Scientist: The target is a DUF5615 domain-containing protein from Nitrospira.

Target sequence: MKFLLDVCCSSHSLRRLLVECGHDVRLVSETDPRASDETVLAMAHEEGRVVITEDKDFGELIAVQRRPHSGIIRFLELSVSEQVTAMQEVLSHYRSELELRAVMVVTRGRIRVRPRT

Starting minibinder: QPLRLRIFRVPVTDLQGRIREALVRTTLTPEEARGLRFEARPSDEEPGEFVVSYRNPKGRLVEVFFTEAQLQ

Modelled complex:
Amino acid sequence: MKFLLDVCCSSHSLRRLLVECGHDVRLVSETDPRASDETVLAMAHEEGRVVITEDKDFGELIAVQRRPHSGIIRFLELSVSEQVTAMQEVLSHYRSELELRAVMVVTRGRIRVRPRT
Amino acid sequence: QPLRLRIFRVPVTDLQGRIREALVRTTLTPEEARGLRFEARPSDEEPGEFVVSYRNPKGRLVEVFFTEAQLQ
């Protein structure tokens, strides 16, 4: 799959996991580290990339402003190692949801999924 | 629970079957959905939205949000 890692989620460990699993990974930090959330979302959608972020503002862009997207994973209150573990779970058990461009919020005890209609 | 089922005007078993089919279309394999215990309630976040919740094998709470149309 194709991913765009927001600045807040561009850890070496998370990038390495995705690349070693054979995914196409781009980093906002290497393209435009000051890009707004609107710009990040547009960049990702233009290339068919799932956004990986910690930022809540993507939910408003999707739900309220109805901006187009190609899927979002938000990690909430997770360490880098927890994000890596959670990402492995998502790729193993929720890949179909990502391929259908769902919006997912992942916390230590919870996964929230909004399937795209 | 009986009040929510009356909103759909369908038997309890048919509503559970529709939710299980929606989960298979979006989130789960048929094997994962078979015999799955889940709860369903109206969402507090948007009108006409329902949240279906269950525990996955790792103990994590999974919440899947559906519209009425997605549960048809």
């Amino acid at each position: 799959m194709k991913f765009l890692l927001d600045v807040c989620c561009s850890s070496h460990s998370l990038r390495r996991l995705l690349v070693e699993c054979g995914h196409d990974v781009r980093l906002v930090s290497e393209t435009d580290p000051r890009a707004s959330d609107e710009t990040v979302l547009a960049m990702a959608h233009e290339e068919g990339r799932v956004v990986i972020t910690e930022d809540k503002d993507f939910g408003e862009l999707i739900a309220v402003q109805r901006r187009p997207h190609s899927g979002i994973i938000r990690f909430l209150e997770l360490s880098v190692s927890e994000q890596v573990t959670a990402m492995q779970e998502v790729l193993s058990h929720y890949r179909s949801e990502l391929e259908l461009r769902a919006v997912m919020v992942v916390t230590r005890g919870r996964i929230r999924v909004r399937p795209r209609t | 629970q009986p009040l929510r089922l009356r909103i759909f005007r369908v038997p309890v078993t048919d509503l559970q079957g529709r939710i299980r089919e929606a989960l298979v279309r979006t989130t789960l394999t048929p094997e994962e959905a078979r015999g799955l215990r889940f709860e369903a309630r109206p969402s507090d976040e948007e009108p006409g939205e329902f949240v279906v919740s269950y525990r996955n094998p790792k103990g994590r709470l999974v919440e899947v949000f559906f519209t009425e149309a997605q549960l048809q």

Every structure and binding outcome here is a computed prediction, not a measurement.

Does the binder mutant with T27→I and F66→W retain, exceed or fall short of the starting template's binding?

Colleague: It is predicted to retain it, so the template stays. I27 lies against target Y94 and E97, as threonine does. W66 gains fuller contact with target P115, while binder T26 leaves that proline.

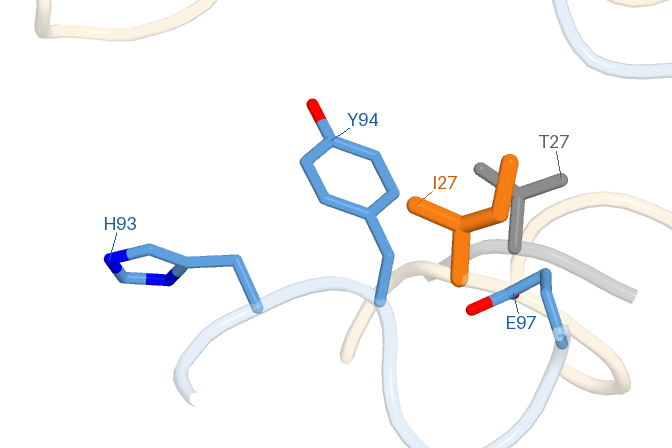
T27→I beside target H93, Y94 and E97, with the old side chain gray, the new one orange and target residues blue. These views use one predicted model apiece and draw its polar contacts as dashes; the discussion ignores those that don't recur across predictions.

Scientist: Are L61→D and V62→I likely to hurt the interaction?

Colleague: No, predicted binding stays about the same, and neither is kept. D61 loses leucine's packing against target R110 but keeps the backbone hydrogen bonds to G109 and I111. The larger I62 reaches target Y94 and I111 more fully.

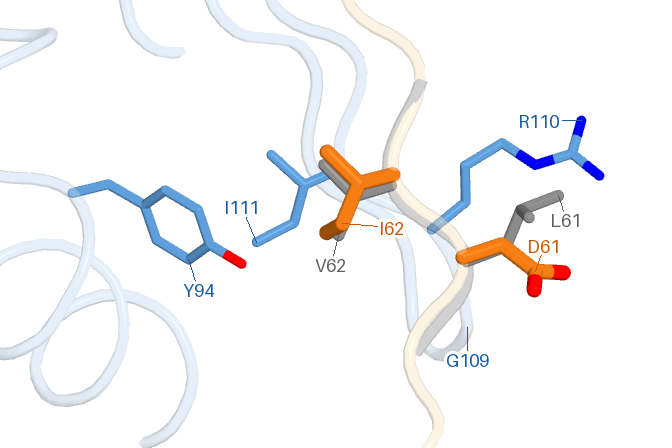
L61→D and V62→I with target Y94, G109, R110 and I111.

Scientist: True or false: T27→S with K58→M makes a weaker binder.

Colleague: False, it is predicted to be stronger and becomes the template. Lysine only grazes target E89, whereas M58 rests against both E89 and H93, which may explain the gain. The smaller S27 keeps target E97 but leaves Y94.

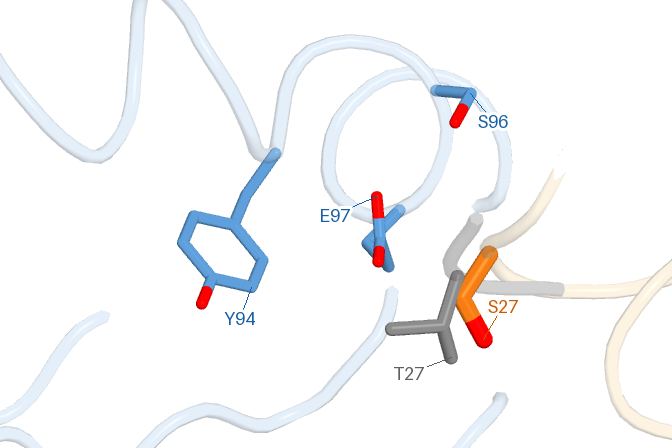
T27→S with target Y94, S96 and E97.

Scientist: Do L61→F and F65→H weaken or strengthen binding?

Colleague: They weaken predicted binding greatly. Both sit in binder strand 5 and keep its backbone pairing with the target. H65 hydrogen-bonds to target R112 and R114 but stops packing on R112, while F61 keeps leucine's partners. These contacts don't explain so large a drop.

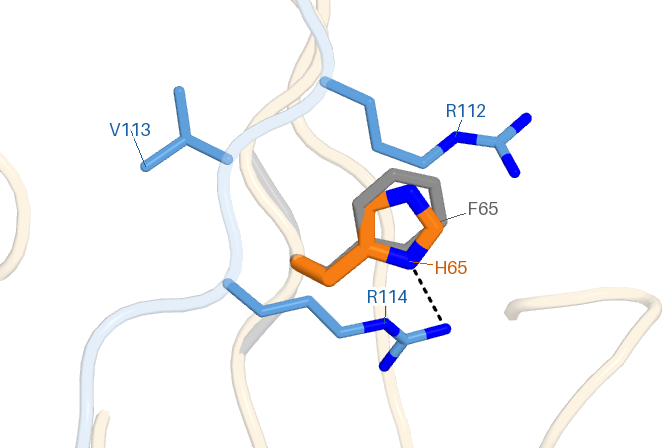
F65→H with target R112, V113 and R114.

Scientist: Is binding preserved with L61→A and V64→E?

Colleague: No, the prediction is reduced binding. A61 no longer reaches the side chain of target R110. E64 loses valine's contact with target P115 and brings a negative charge near E97, so repulsion may contribute.

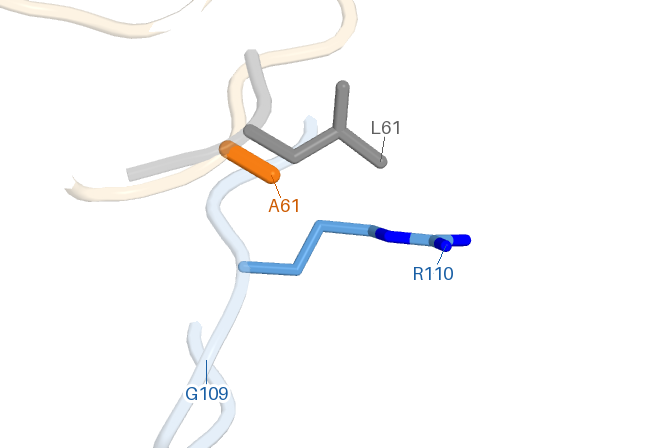
L61→A with target G109 and R110.

Scientist: Do T13→R, M58→Q and V64→H strengthen the binder's hold?

Colleague: Yes, the predicted gain is large, and this becomes the template. Q58 stays against target E89 and now hydrogen-bonds to H93. H64 keeps target V113 and trades P115 for E97. Binder S27 gains a backbone bond to target H93, and binder R25 meets target E97 and L100. R13 makes no lasting contact, so the other two seem likelier contributors, though neither is isolated.

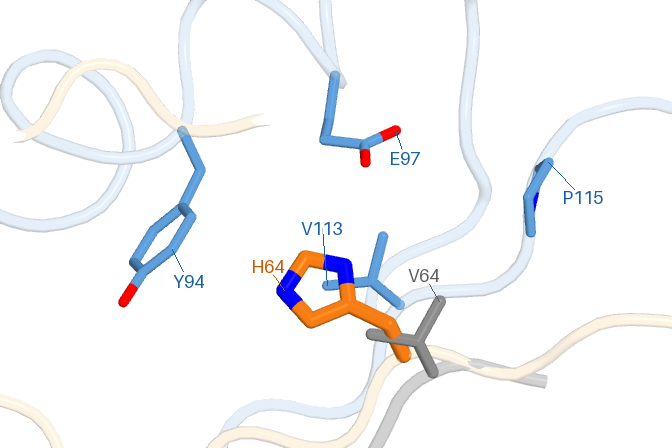
V64→H with target Y94, E97, V113 and P115.

Scientist: Does the mutant with R60→H and V62→P match, exceed or fall short of that template?

Colleague: It falls far short in the prediction, with no reliable placement on the target. In the template, R60 forms a salt bridge with target E89 and bonds to the backbone of T107 and R108, while binder V62 touches target Y94 and I111. Histidine probably lacks arginine's reach, and proline may distort the strand.

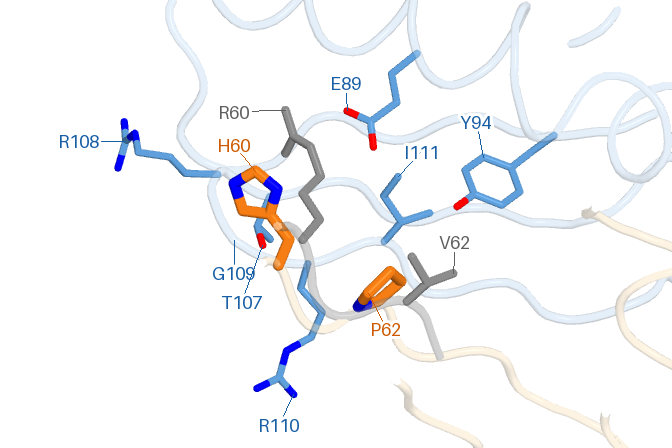
R60→H and V62→P laid onto the template's pose, with target E89, Y94 and T107 to I111.

Scientist: Would T26→K, Y54→F and E63→P hurt the interaction?

Colleague: Yes, predicted binding suffers badly, and the pose is uncertain. Proline cannot reproduce E63's salt bridges to target R110 and R112, and lacks the backbone NH used in strand pairing. F54 lacks the hydroxyl that bonds to target Y94. Either could matter, as could the lysine replacing the lightly engaged T26.

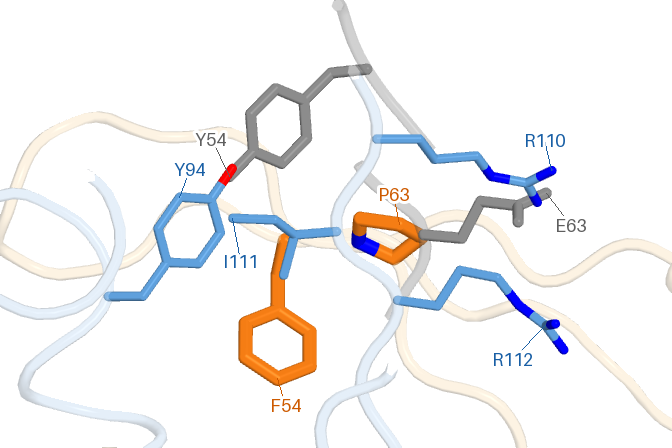
E63→P and Y54→F with target Y94, R110, I111 and R112.

Scientist: True or false: R25→Y with E32→M weakens binding.

Colleague: True, it is modelled as weaker. Y25 keeps target L100 but loses E97, whose charge suits arginine. M32 still touches target H93 without glutamate's hydrogen bond, and binder Q58 loses its bond to that histidine too. Those polar contacts may be the cost.

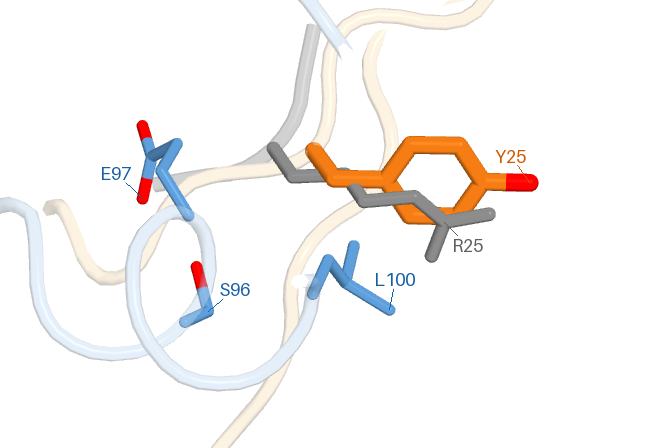
R25→Y with target S96, E97 and L100.

Scientist: Do R60→K and E63→K weaken or strengthen binding?

Colleague: They weaken it sharply in the prediction, leaving no trustworthy pose. K63 puts a positive charge where glutamate pairs with target R110 and R112, suggesting repulsion. K60 keeps its charge but probably cannot reproduce arginine's spread of hydrogen bonds.

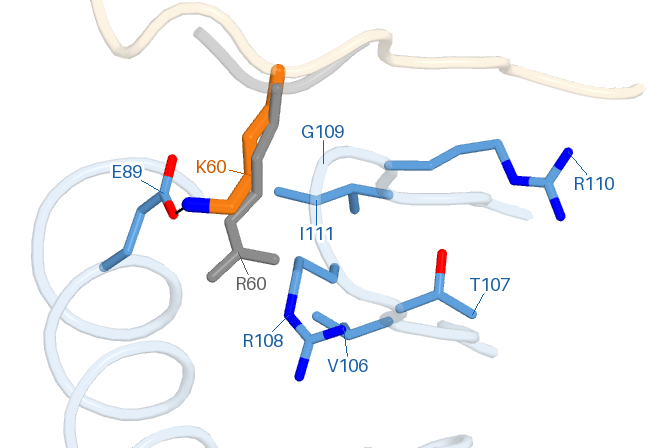
R60→K with target E89 and V106 to I111.

Scientist: Is binding preserved with E32→A and F65→Y?

Colleague: No, it is predicted to be much reduced. A32 loses the hydrogen bond and packing with target H93, while Y65 keeps phenylalanine's contacts. Binder R25 also leaves target E97 and L100, and binder S27 loses its backbone bond to target H93, so the trouble may lie along that helix.

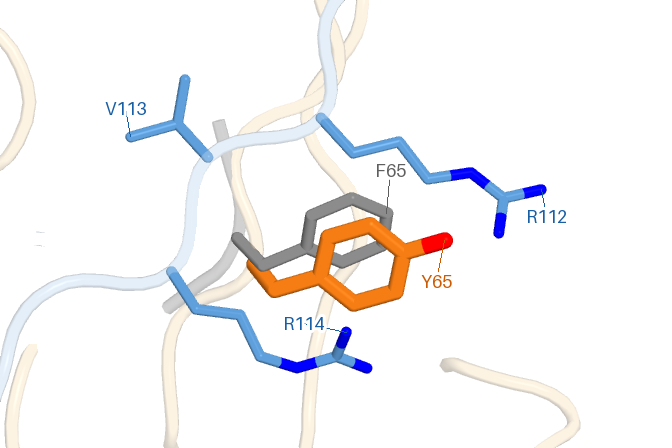
F65→Y with target R112, V113 and R114.

Scientist: Do T26→E and E49→N strengthen the hold?

Colleague: No, computed binding gets far weaker. E26 sits against target E97, like charge beside like, and N49 gives up a salt bridge to target R114, although binder E46 forms one instead. The same contacts of binder R25 and S27 disappear again, which may add to the damage.

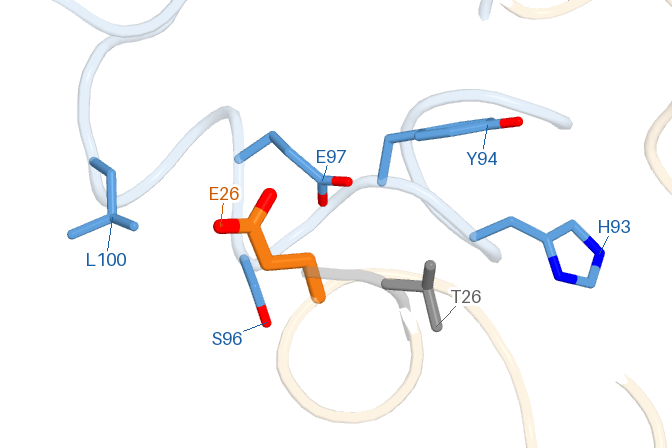
T26→E with target H93, Y94, S96, E97 and L100.

Scientist: With T26→Q and E45→A, does binding match, exceed or fall short of the template's?

Colleague: It is predicted to fall far short. A45 loses salt bridges to target R112 and R114. Q26 meets target E97, and binder R25 and S27 again lose those helix contacts. Since glutamine is neutral, that rearrangement apparently needs no charge repulsion.

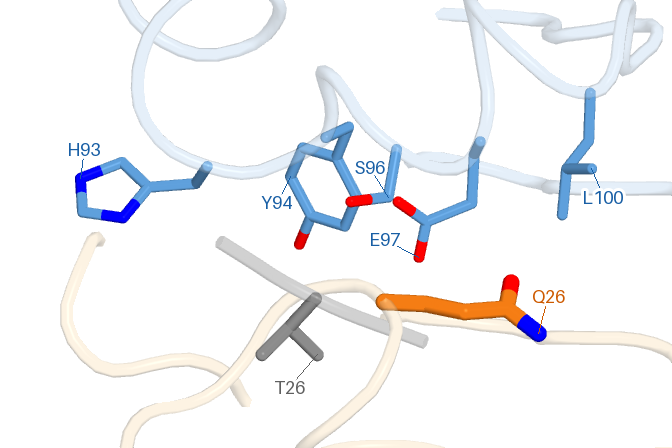
T26→Q with target H93, Y94, S96, E97 and L100.

Scientist: Are S27→N, L61→M and E63→K likely to hurt?

Colleague: Yes, severely, according to the prediction, and no dependable pose emerges. Reversing the charge facing target R110 and R112 is again a suspect. However, binder S27's contacts with target H93 and S96, and binder L61's with target R110, could also be disturbed.

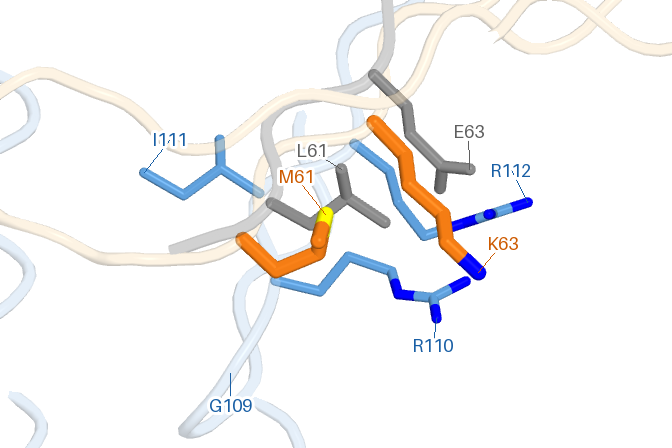
E63→K and L61→M laid onto the template's pose, with target G109 to R112.

Scientist: True or false: T26→V with E46→R makes a weaker binder.

Colleague: False, predicted binding is stronger, and this becomes the template. Valine is threonine's size but nonpolar, and settles against target H93 and Y94, which threonine only brushes. Binder L3 and L5 also join that helix. R46 gains contact with target R114 despite their like charges. The added packing plausibly outweighs binder E32's lost hydrogen bond to target H93.

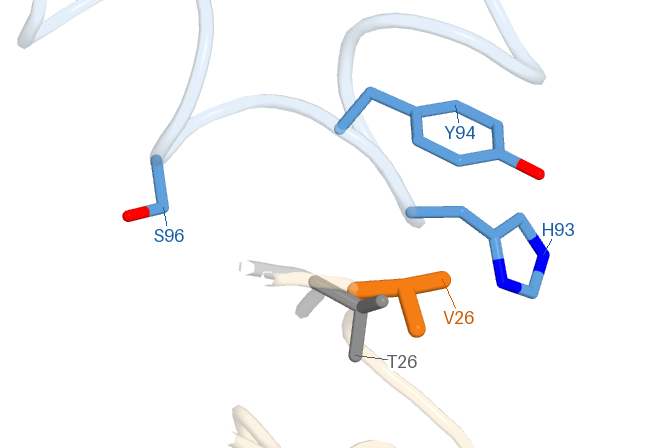
T26→V with target H93, Y94 and S96.

Scientist: Do L3→N and N56→R weaken or strengthen binding?

Colleague: Neither; predicted binding is steady, so the template stays. R56 turns a hydrogen bond with target E89 into a salt bridge, keeps Y94 and adds H93. N3 swaps packing on target S92 and H93 for a bond to the S92 backbone. The new polar contacts bring no clear net benefit.

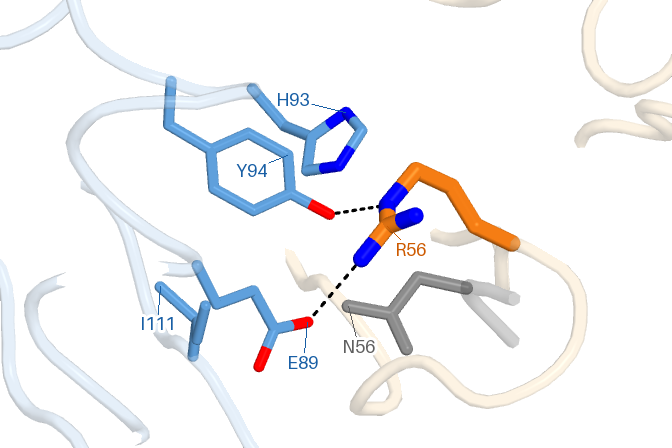
N56→R with target E89, H93, Y94 and I111.

Scientist: Is binding preserved with F65→D and Q70→M?

Colleague: Yes, it is essentially preserved in the prediction, and neither is kept. D65 holds the backbone bond to target V113 and forms salt bridges with R112 and R114, perhaps compensating for the lost ring. M70 touches target P115, as glutamine does.

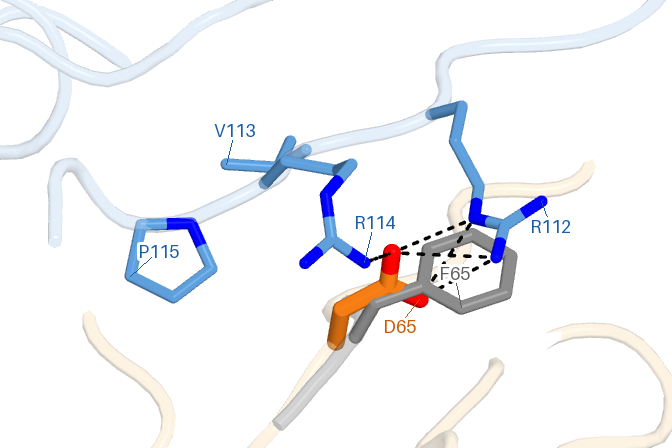
F65→D with target R112, V113, R114 and P115.

Scientist: Which design is best overall?

Colleague: The template carrying T13→R, T26→V, T27→S, E46→R, K58→Q and V64→H. It has a confidently modelled interface and is predicted to bind far better than the start.

Final sequence: QPLRLRIFRVPVRDLQGRIREALVRVSLTPEEARGLRFEARPSDERPGEFVVSYRNPQGRLVEHFFTEAQLQ

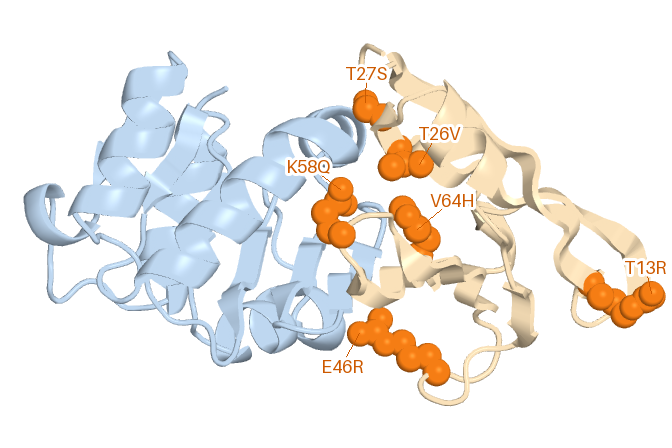
The final complex, with the target pale blue, the binder pale orange and side chains that differ from the start as orange spheres.

Scientist: What does this target want from a binder?

Colleague: The predictions favor a strand whose backbone at binder positions 61, 63 and 65 pairs with target G109, I111 and V113. Acidic binder residues E63, E45 and E49 face target R110, R112 and R114, while binder R60 links target E89 to the T107 and R108 backbone. Binder position 61 accepts leucine or aspartate, and 65 phenylalanine or aspartate.

Along the target's helical surface, from E89 to L100, they favor a compact nonpolar V26, a small S27, a long R25, and polar Y54, N56, Q58 and H64 on the binder.

They disfavor proline in the pairing strand, lysine at 63, acids at 26 or 64 near target E97, and replacing binder R60, E32, E45 or E49. Because every mutant combines mutations, each single-position preference remains an inference.